Nanobody variants against a PilZ protein of Megalodesulfovibrio gigas

The target is a putative type IV pilus assembly PilZ protein from Megalodesulfovibrio gigas, possibly just one domain of it.

Target sequence: MTAWCRLLEHAEAPLRLQEAWAVGGPERTALEVLEKVRLPEGMAAFLLHLDAKLDAMLGFLLAEKLAKEFPYTMRVVELSGNGIRTQTMAPLQPGALLEVALLLHHAPVRVAGAVARVLRADTEPPPSGEAPAFALEFAHIREPDFEAIMQFVFHEERKRLRERLRSR

Starting nanobody sequence: QVQLVESGGALVQPGGSLRLSCAASGFTISLPEMRWYRQAPGKEREWVAGMGSRGGYTSYEDSVKGRFTISRDDARNTVYLQMNSLKPEDTAVYYCNVLFVYDYWGQGTQVTVSS

Predicted structure:
């Protein structure tokens, strides 16, 4: 999972990720809309395919905008309600405050924002061939963003359990 | 869409130099954070170097510090890896990587350092 971040001077600094950046619009998926409307099966399938393409394009456009405003890119290897563990070549300093943008989903696009503090460098060496790792602790997170993170975490746990049961 | 193409791999003598290129296409902004990895025969792929988008920060794996230099040419949307004082243990396939919406990889370029 991809995340972007930028340095903050202090915890109360104005944030760039405001409600306008949270693309979790009205609670409605294309599938939910189509279930309320009786369409020929071929037309419904075409509209779902078109909607998926638009979501993918919107995801790329948002990611490009985030990359312009948030200069540090991170690979998120662990995510919880308390924080994230990341791999990045960015020169993060322990104790630094960051505004973090988490790309939870790219079609449809969902971005969660948080303020995080860089903890001391991860004491465990990264796996061979991995970029340096850092632990970030959430200092502040808005309730809608926290809910989105927790929904993502629970979904990933169910998915991993399902995959483990199939491999038996 | 996004494509990464490495080039410049060759056979060189120990102590020699080589410059790798990674040409990127399909981005509408400056190159995102770009990374070089390498994979020697029978070994796991390892990170070598990275360069941040716009920020200009660079980072190197300890065994290549002082010998390898990453740079970029924004006009050509290309990132380079200058490799000096090459050693036999630098023999590998070198890959460029971009972490963006997805994890993008090139096909690799072979570098062989042989006495």
């Amino acid at each position: 999972m991809t995340a972007w971040c930028r340095l903050l001077e202090h915890a109360e600094a104005p944030l760039r990720l405001q409600e306008a950046w949270a693309v979790g619009g009205p609670e409605r998926t294309a599938l939910e809309v189509l279930e309320k409307v009786r369409l020929p099966e071929g037309m419904a399938a075409f509209l779902l395919h078109l909607d998926a393409k638009l979501d993918a394009m919107l995801g790329f456009l948002l990611a490009e905008k985030l990359a312009k405003e948030f200069p540090y890119t991170m690979r998120v290897v662990e995510l919880s309600g308390n924080g994230i563990r990341t791999q990045t070549m960015a020169p993060l300093q322990p104790g630094a405050l960051l505004e973090v943008a988490l790309l939870l989903h790219h079609a449809p696009v969902r971005v969660a924002g948080a303020v995080a503090r860089v903890l001391r460098a991860d004491t465990e060496p990264p796996p061979s061939g991995e970029a340096p790792a850092f632990a970030l602790e959430f200092a502040h997170i808005r309730e809608p963003d926290f809910e989105a993170i927790m929904q993502f975490v629970f979904h990933e746990e169910r998915k991993r359990l399902r995959e483990r049961l199939r491999s038996r | 869409q996004v494509q990464l193409v490495e080039s410049g791999g060759a056979l060189v003598q120990p102590g020699g130099s080589l410059r790798l290129s990674c040409a990127a296409s399909g981005f509408t902004i400056s190159l995102p954070e770009m990374r070089w990895y390498r994979q020697a025969p029978g070994k796991e792929r390892e990170w070598v170097a990275g360069m941040g988008s716009r920020g200009g920060y660079t980072s190197y794996e300890d065994s290549v510090k002082g010998r390898f230099t990453i740079s970029r040419d924004d006009a050509r949307n290309t990132v380079y890896l200058q490799m000096n004082s090459l050693k036999p243990e630098d023999t590998a396939v070198y890959y460029c990587n971009v972490l963006f919406v997805y994890d993008y990889w090139g096909q690799g370029t072979q570098v062989t350092v042989s006495s």

The site on the target spans a helical face from Phe60 to Lys68, strand residues including Thr2, Tyr72, Thr73 and Arg75, and loops around Met89, His106 and Gly129. Residues are numbered sequentially along each chain, not by an antibody scheme. None of these binders has been made or assayed, so every structure and binding effect is a prediction.

Variant 1. R54G removes a CDR2 arginine that lies against the target's Lys68 and hydrogen bonds to its backbone. The change is predicted to improve binding, and the variant becomes the running best. Gly54 has no lasting contact with the target, so contacts do not explain the gain. Removing a positive charge beside a lysine may help, as may giving the loop a more flexible backbone.

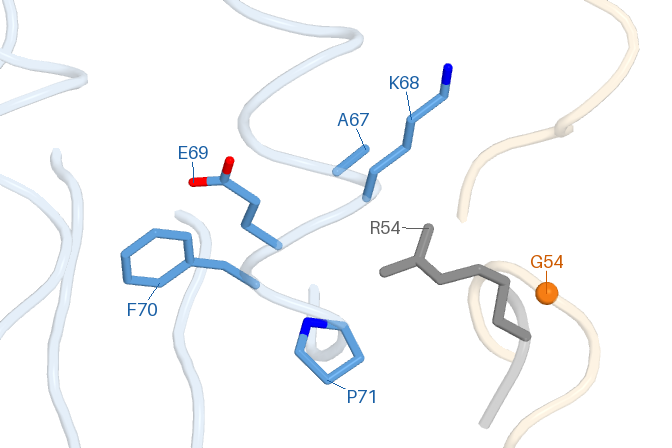
R54G near the target's Lys68 and Pro71, with the old side chain gray, the new one orange and target residues blue. Each close-up shows one of several predicted models, with close polar atoms joined by dashes; only those that persist from model to model count as bonds in the text.

Variant 2. M51L alters a CDR2 residue with no regular target contact. In CDR3, V101A trims a valine resting on the target's Phe60 and His106, and D103E lengthens an aspartate that forms a salt bridge with the target's Arg75. Together they are predicted to boost binding greatly, and all three are carried forward. Leu51 grazes the target's Met89, Ala101 stays against Phe60 and makes a backbone hydrogen bond to His105, and Glu103 keeps the salt bridge. The binder's Tyr102 also reaches His105, while its Tyr57 leaves Pro91 and its Phe100 leaves Trp4. CDR3 may settle better, but no single change can take the credit.

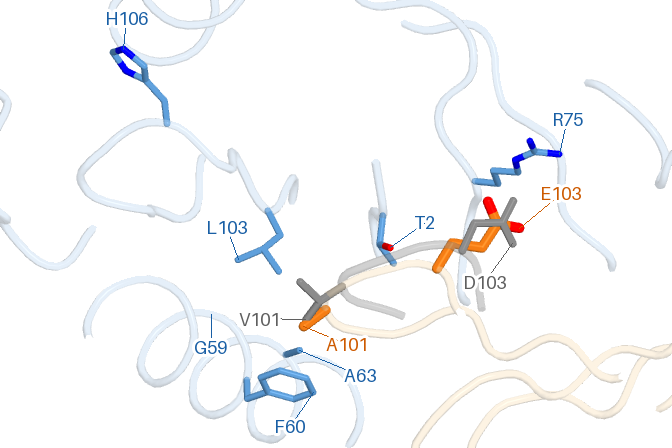
V101A and D103E, with the target's Phe60, Arg75 and His106.

Variant 3. G52A and G55S replace CDR2 glycines, the first just brushing the target's Met89 and the second making no stable contact. F100M replaces a CDR3 ring lying on the target's Phe60, Ala63 and Glu64, at a position whose backbone bonds to Thr2. Predicted binding is severely impaired, and the running best stands. The variant cannot be placed reliably on the target, so there are no new contacts to interpret.

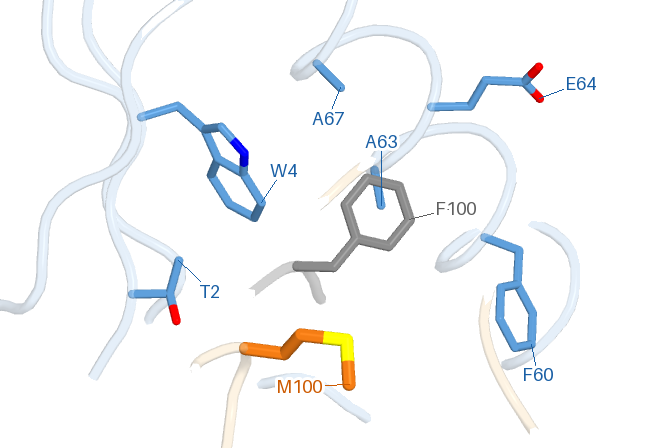
F100M, with the target's Thr2, Phe60, Ala63 and Glu64.

Variant 4. P32G replaces a CDR1 proline with no persistent target contact, G52A again adds a methyl group beside the target's Met89, and Y102S removes a CDR3 ring that rests on the target's His105. This set is predicted to improve binding and becomes the running best. Ala52 now sits against Met89, Ser102 skims Thr2 and His106, and Gly32 stays clear. The binder's Leu31 gains the target's Ala67, and its Glu33 trades contact with Thr73 for a hydrogen bond to Thr88. Its Val2 and Tyr57 lose Phe60 and Met89, respectively. A freer CDR1 and a snugger fit at Met89 could both contribute.

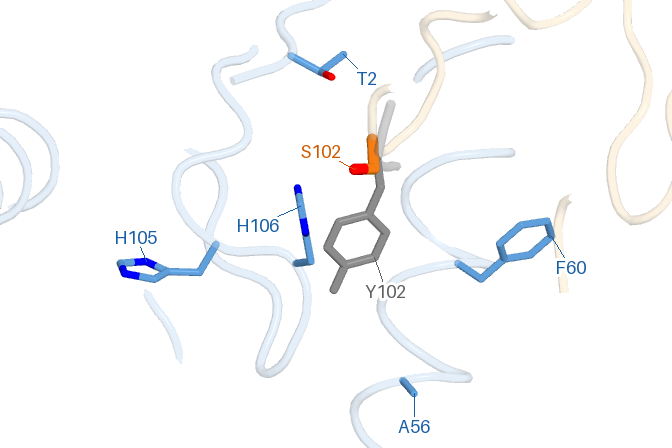
Y102S, with the target's Thr2, His105 and His106.

Variant 5. R35M neutralizes a CDR1 arginine close to the like charge of the target's Arg75. It comes with G55S, at the noncontacting glycine, and F100M, at the ring that now covers the target's Phe60, Ala63, Glu64 and Ala67. The combination is predicted to diminish binding sharply and is dropped. Met35 only grazes the target's Met89, and Ser55 its Tyr72. Met100 keeps the backbone bond to Thr2 but loses the helix contacts, which is one possible cost among three changes.

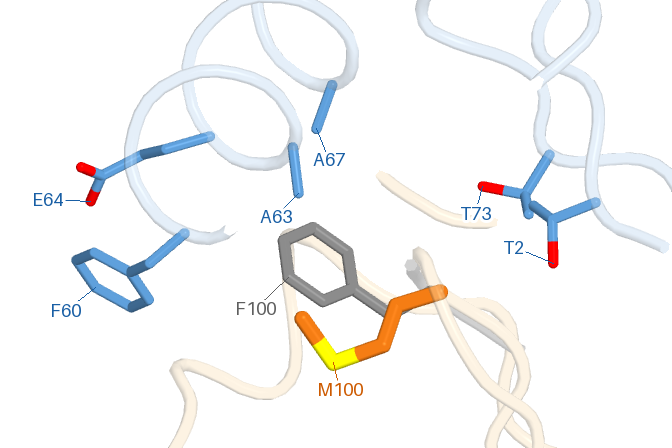
F100M, with the target's Phe60, Ala63, Glu64 and Ala67.

Variant 6. L31A shortens a CDR1 leucine lying along the target's Glu64, Ala67 and Lys68. S59K puts a long cation where a CDR2 serine skims the target's Met89 and Pro132, and L99W enlarges a CDR3 leucine nestled against the target's Thr2, Thr73, Met74 and Arg75. The three are predicted to impair binding greatly, and none is kept. No dependable binding mode emerges. Lost helix contact or crowding at the strands could be responsible.

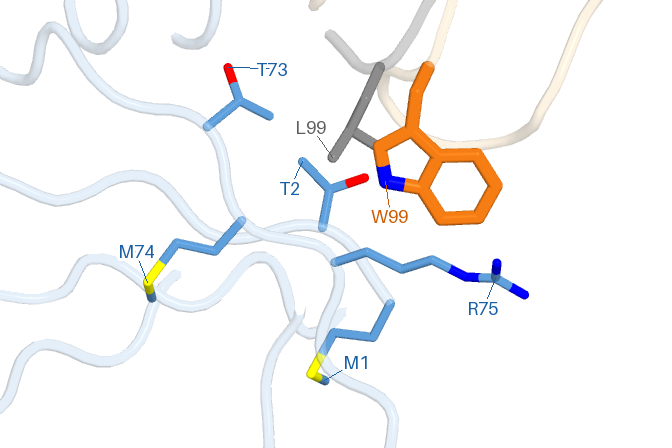
L99W, with the target's Thr2, Thr73, Met74 and Arg75.

Variant 7. G26A in CDR1, G50K in CDR2 and N97V in CDR3 replace residues that lightly touch the target's Phe60, Met89 and Arg75, respectively. Predicted binding is much diminished, so the running best stays. The variant's position on the target is uncertain. A lysine may not fit where glycine sat beside Met89, though this is not tested separately.

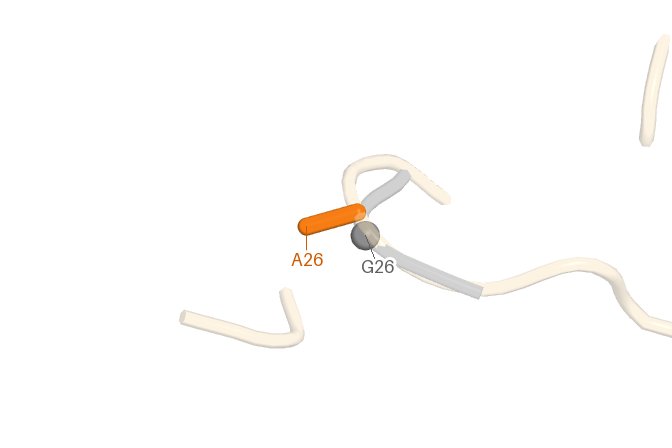
G26A with the variant laid onto the earlier design's pose, and no target residue close enough to draw.

Variant 8. G55S now comes alone, at the CDR2 glycine that has no sustained target contact. It is predicted to impair binding strongly and is discarded. Ser55 merely brushes the target's Tyr72, which does not explain the loss. The loop may need a backbone conformation that glycine adopts most easily. G55S could therefore account for variants 3 and 5, leaving the effect of F100M unresolved.

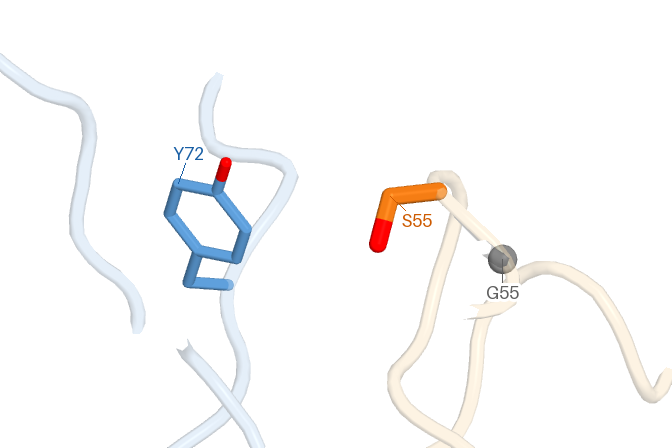
G55S beside the target's Tyr72.

Variant 9. Y57N swaps a CDR2 ring lying against the target's Tyr72 and Pro91 for a small amide. This is predicted to diminish binding greatly, and tyrosine stays. Asn57 loses those contacts and only skims the target's Met89. It probably lacks the reach and flat surface that let tyrosine cover aromatic and proline rings.

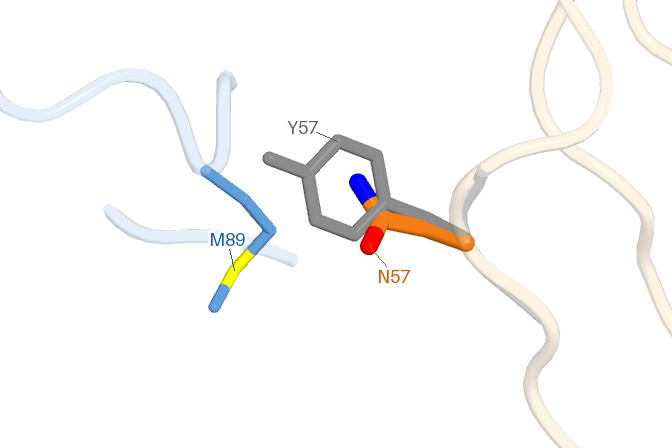
Y57N near the target's Met89, with the old binder laid onto the new pose.

Variant 10. A52G removes the methyl group against the target's Met89, F100G strips the ring from the target's helix, and A101V enlarges an alanine whose backbone now bonds to the target's Thr2. The variant is predicted to impair binding heavily and is set aside. Gly52 loses Met89, Gly100 retains only its backbone bond to Thr2, and Val101 lightly touches the target's Trp4, Ala63, Leu103 and His106. The binder shifts, its Leu31 leaving Ala67 and Lys68 and its Glu33 losing the bond to Thr88. Lost nonpolar contact is a likely cause, though the changes cannot be separated.

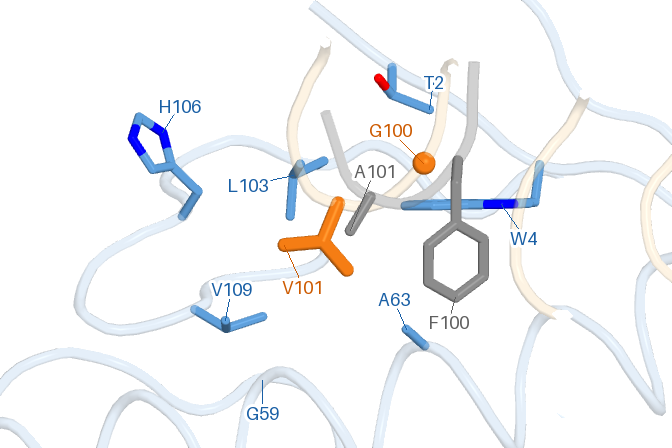
F100G and A101V, with the target's Thr2, Trp4, Ala63 and His106.

Variant 11. S53Y replaces a CDR2 serine that hydrogen bonds to the target's Thr73 side chain and to the backbone of Pro71 and Thr73. Binding is predicted to be greatly diminished, and serine is retained. No trustworthy placement is found for the variant. Serine's short hydroxyl probably fits close to the target backbone, where tyrosine would crowd the surface and carry its own hydroxyl too far out.

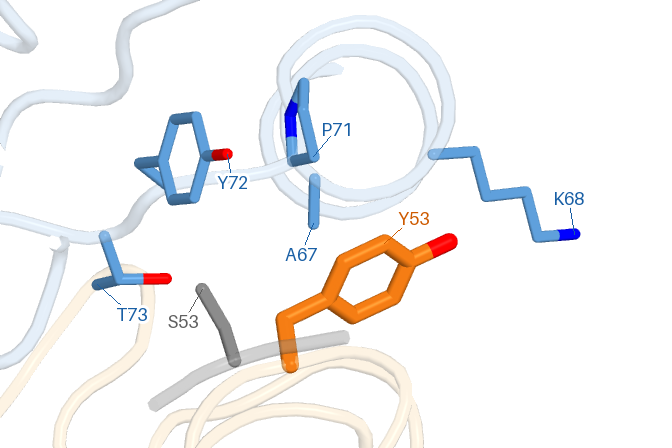
S53Y, with the target's Pro71, Tyr72 and Thr73.

Variant 12. Y57W enlarges the ring on the target's Tyr72 and Pro91. A101F and S102H add rings to CDR3, where alanine bonds through its backbone to the target's Thr2 and serine grazes Thr2 and His106. The set is predicted to impair binding greatly and is not kept. Trp57 contacts the target's Tyr72 and Met89 and bonds to the Pro71 backbone. Phe101 reaches the target's Trp4, Leu103, His106 and Val109, and His102 bonds to His106. However, the binder moves, again pulling its Leu31 off Ala67 and Lys68 and breaking its Glu33 bond to Thr88. The added bulk may win local contacts at the expense of the overall fit.

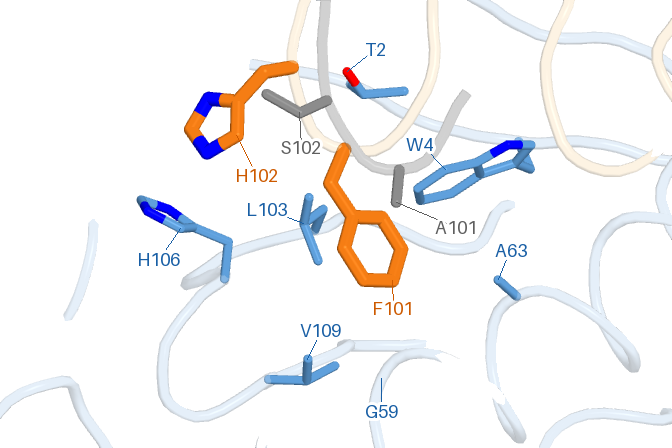
A101F and S102H, with the target's Trp4, Leu103, His106 and Val109.

Variant 13. Y57E puts an acid in place of the tyrosine resting on the target's Tyr72 and Pro91. The change is predicted to diminish binding steeply, leaving the running best in place. Glu57 makes only glancing contact with the target's Met89 and Pro91. In the binder's framework, Glu46 loses the target's Gly129, while Trp47 still touches Gly129 but loses its backbone bond there and its contact with Ala131. As with asparagine, a polar side chain seems a poor match for this largely nonpolar patch.

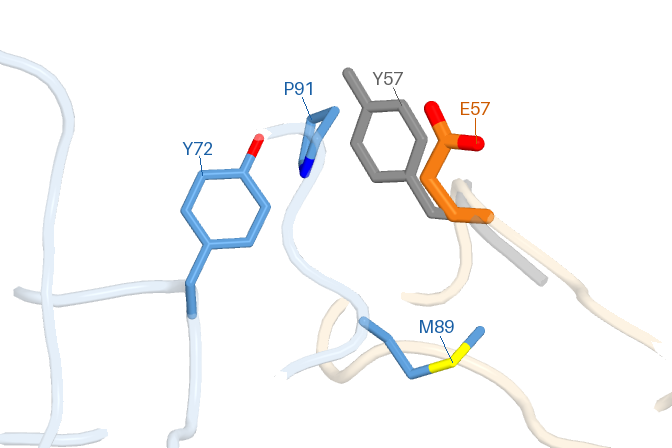
Y57E, with the target's Tyr72, Met89 and Pro91.

Variant 14. R35N removes the binder's positive charge near the target's Arg75. Predicted binding is essentially unchanged, and the running best keeps arginine. Asn35 brushes the target's Arg75 and Met89, and the binder's Asn97 gains a hydrogen bond to Arg75, but its Glu33 loses hold of Thr88. These gains and losses may cancel.

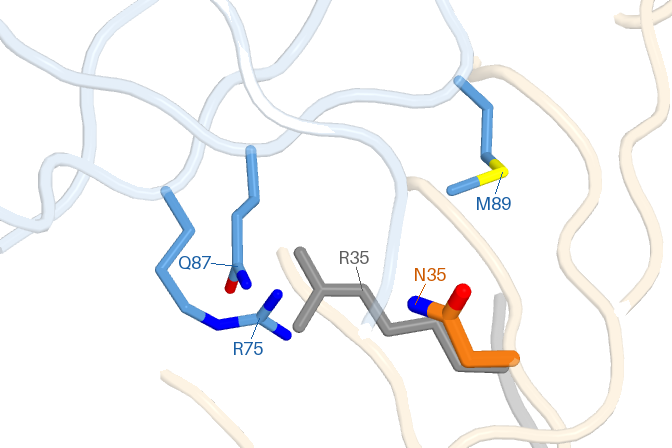
R35N, with the target's Arg75, Gln87 and Met89.

Variant 15. F27W, L51P and S102N alter residues at the fringe of the interface, which lightly touch the target's Phe60, its Met89, and its Thr2 and His106, respectively. They are predicted to impair binding severely and are left behind. The modelled complex is too uncertain to show contacts. Proline may disrupt the strand leading into CDR2, but the other changes could also matter.

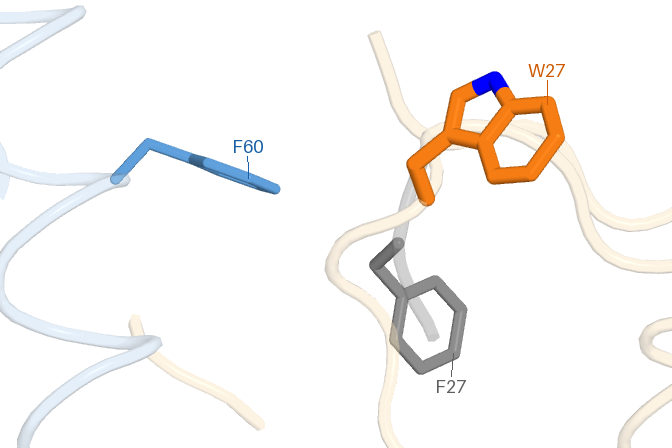
F27W near the target's Phe60, with the variant laid onto the earlier design's pose.

Variant 16. G56D adds an acid at a CDR2 glycine with no consistent target contact. It is predicted to leave binding about the same and is not adopted. Asp56 also stays off the target, suggesting that this position has room for a side chain but gains nothing from this one.

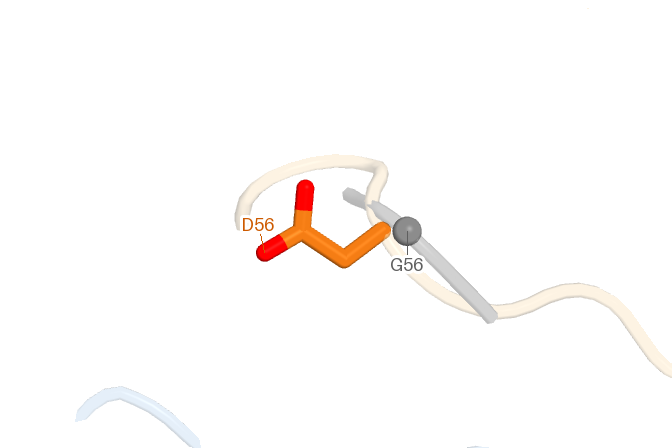
G56D, with no target residue close enough to draw.

The best design overall is variant 4, carrying P32G, M51L, G52A, R54G, V101A, Y102S and D103E. It is predicted to bind far better than the starting nanobody, and its modelled interface is of moderate confidence.

Final sequence: QVQLVESGGALVQPGGSLRLSCAASGFTISLGEMRWYRQAPGKEREWVAGLASGGGYTSYEDSVKGRFTISRDDARNTVYLQMNSLKPEDTAVYYCNVLFASEYWGQGTQVTVSS

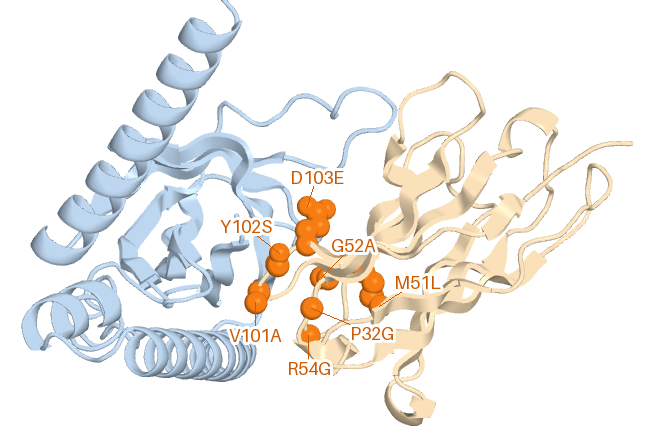
The whole final complex, with the target pale blue, the binder pale orange and side chains that differ from the start as orange spheres.

For this target, the predictions favor nonpolar side chains on the helix and strands: the binder's Leu31 and Phe100 along the target's Phe60 to Lys68, and its Leu99 against Thr2 and Thr73 to Arg75. None of these three was changed alone. Single changes give firmer support to CDR2, favoring a small hydroxyl at position 53 for the target's Pro71 and Thr73, tyrosine at 57 for its Tyr72 and Pro91, glycine over arginine at 54 and glycine over serine at 55.

The binder's Ala52 and framework Trp47 cover the target's Met89, and Trp47 also holds the Gly129 loop. Polar anchors come from the binder's Glu33 to Thr88, Glu61 to Ser128, Tyr37 and Glu103 to Arg75, and the backbone of positions 100 and 101 to Thr2. Small residues at binder positions 101 and 102 accompany the predicted gains, while 35 tolerates asparagine and 56 aspartate. The predictions argue against bulk at 53, serine at 55, an amide or acid at 57, and adding several large rings at once, even when they make new contacts.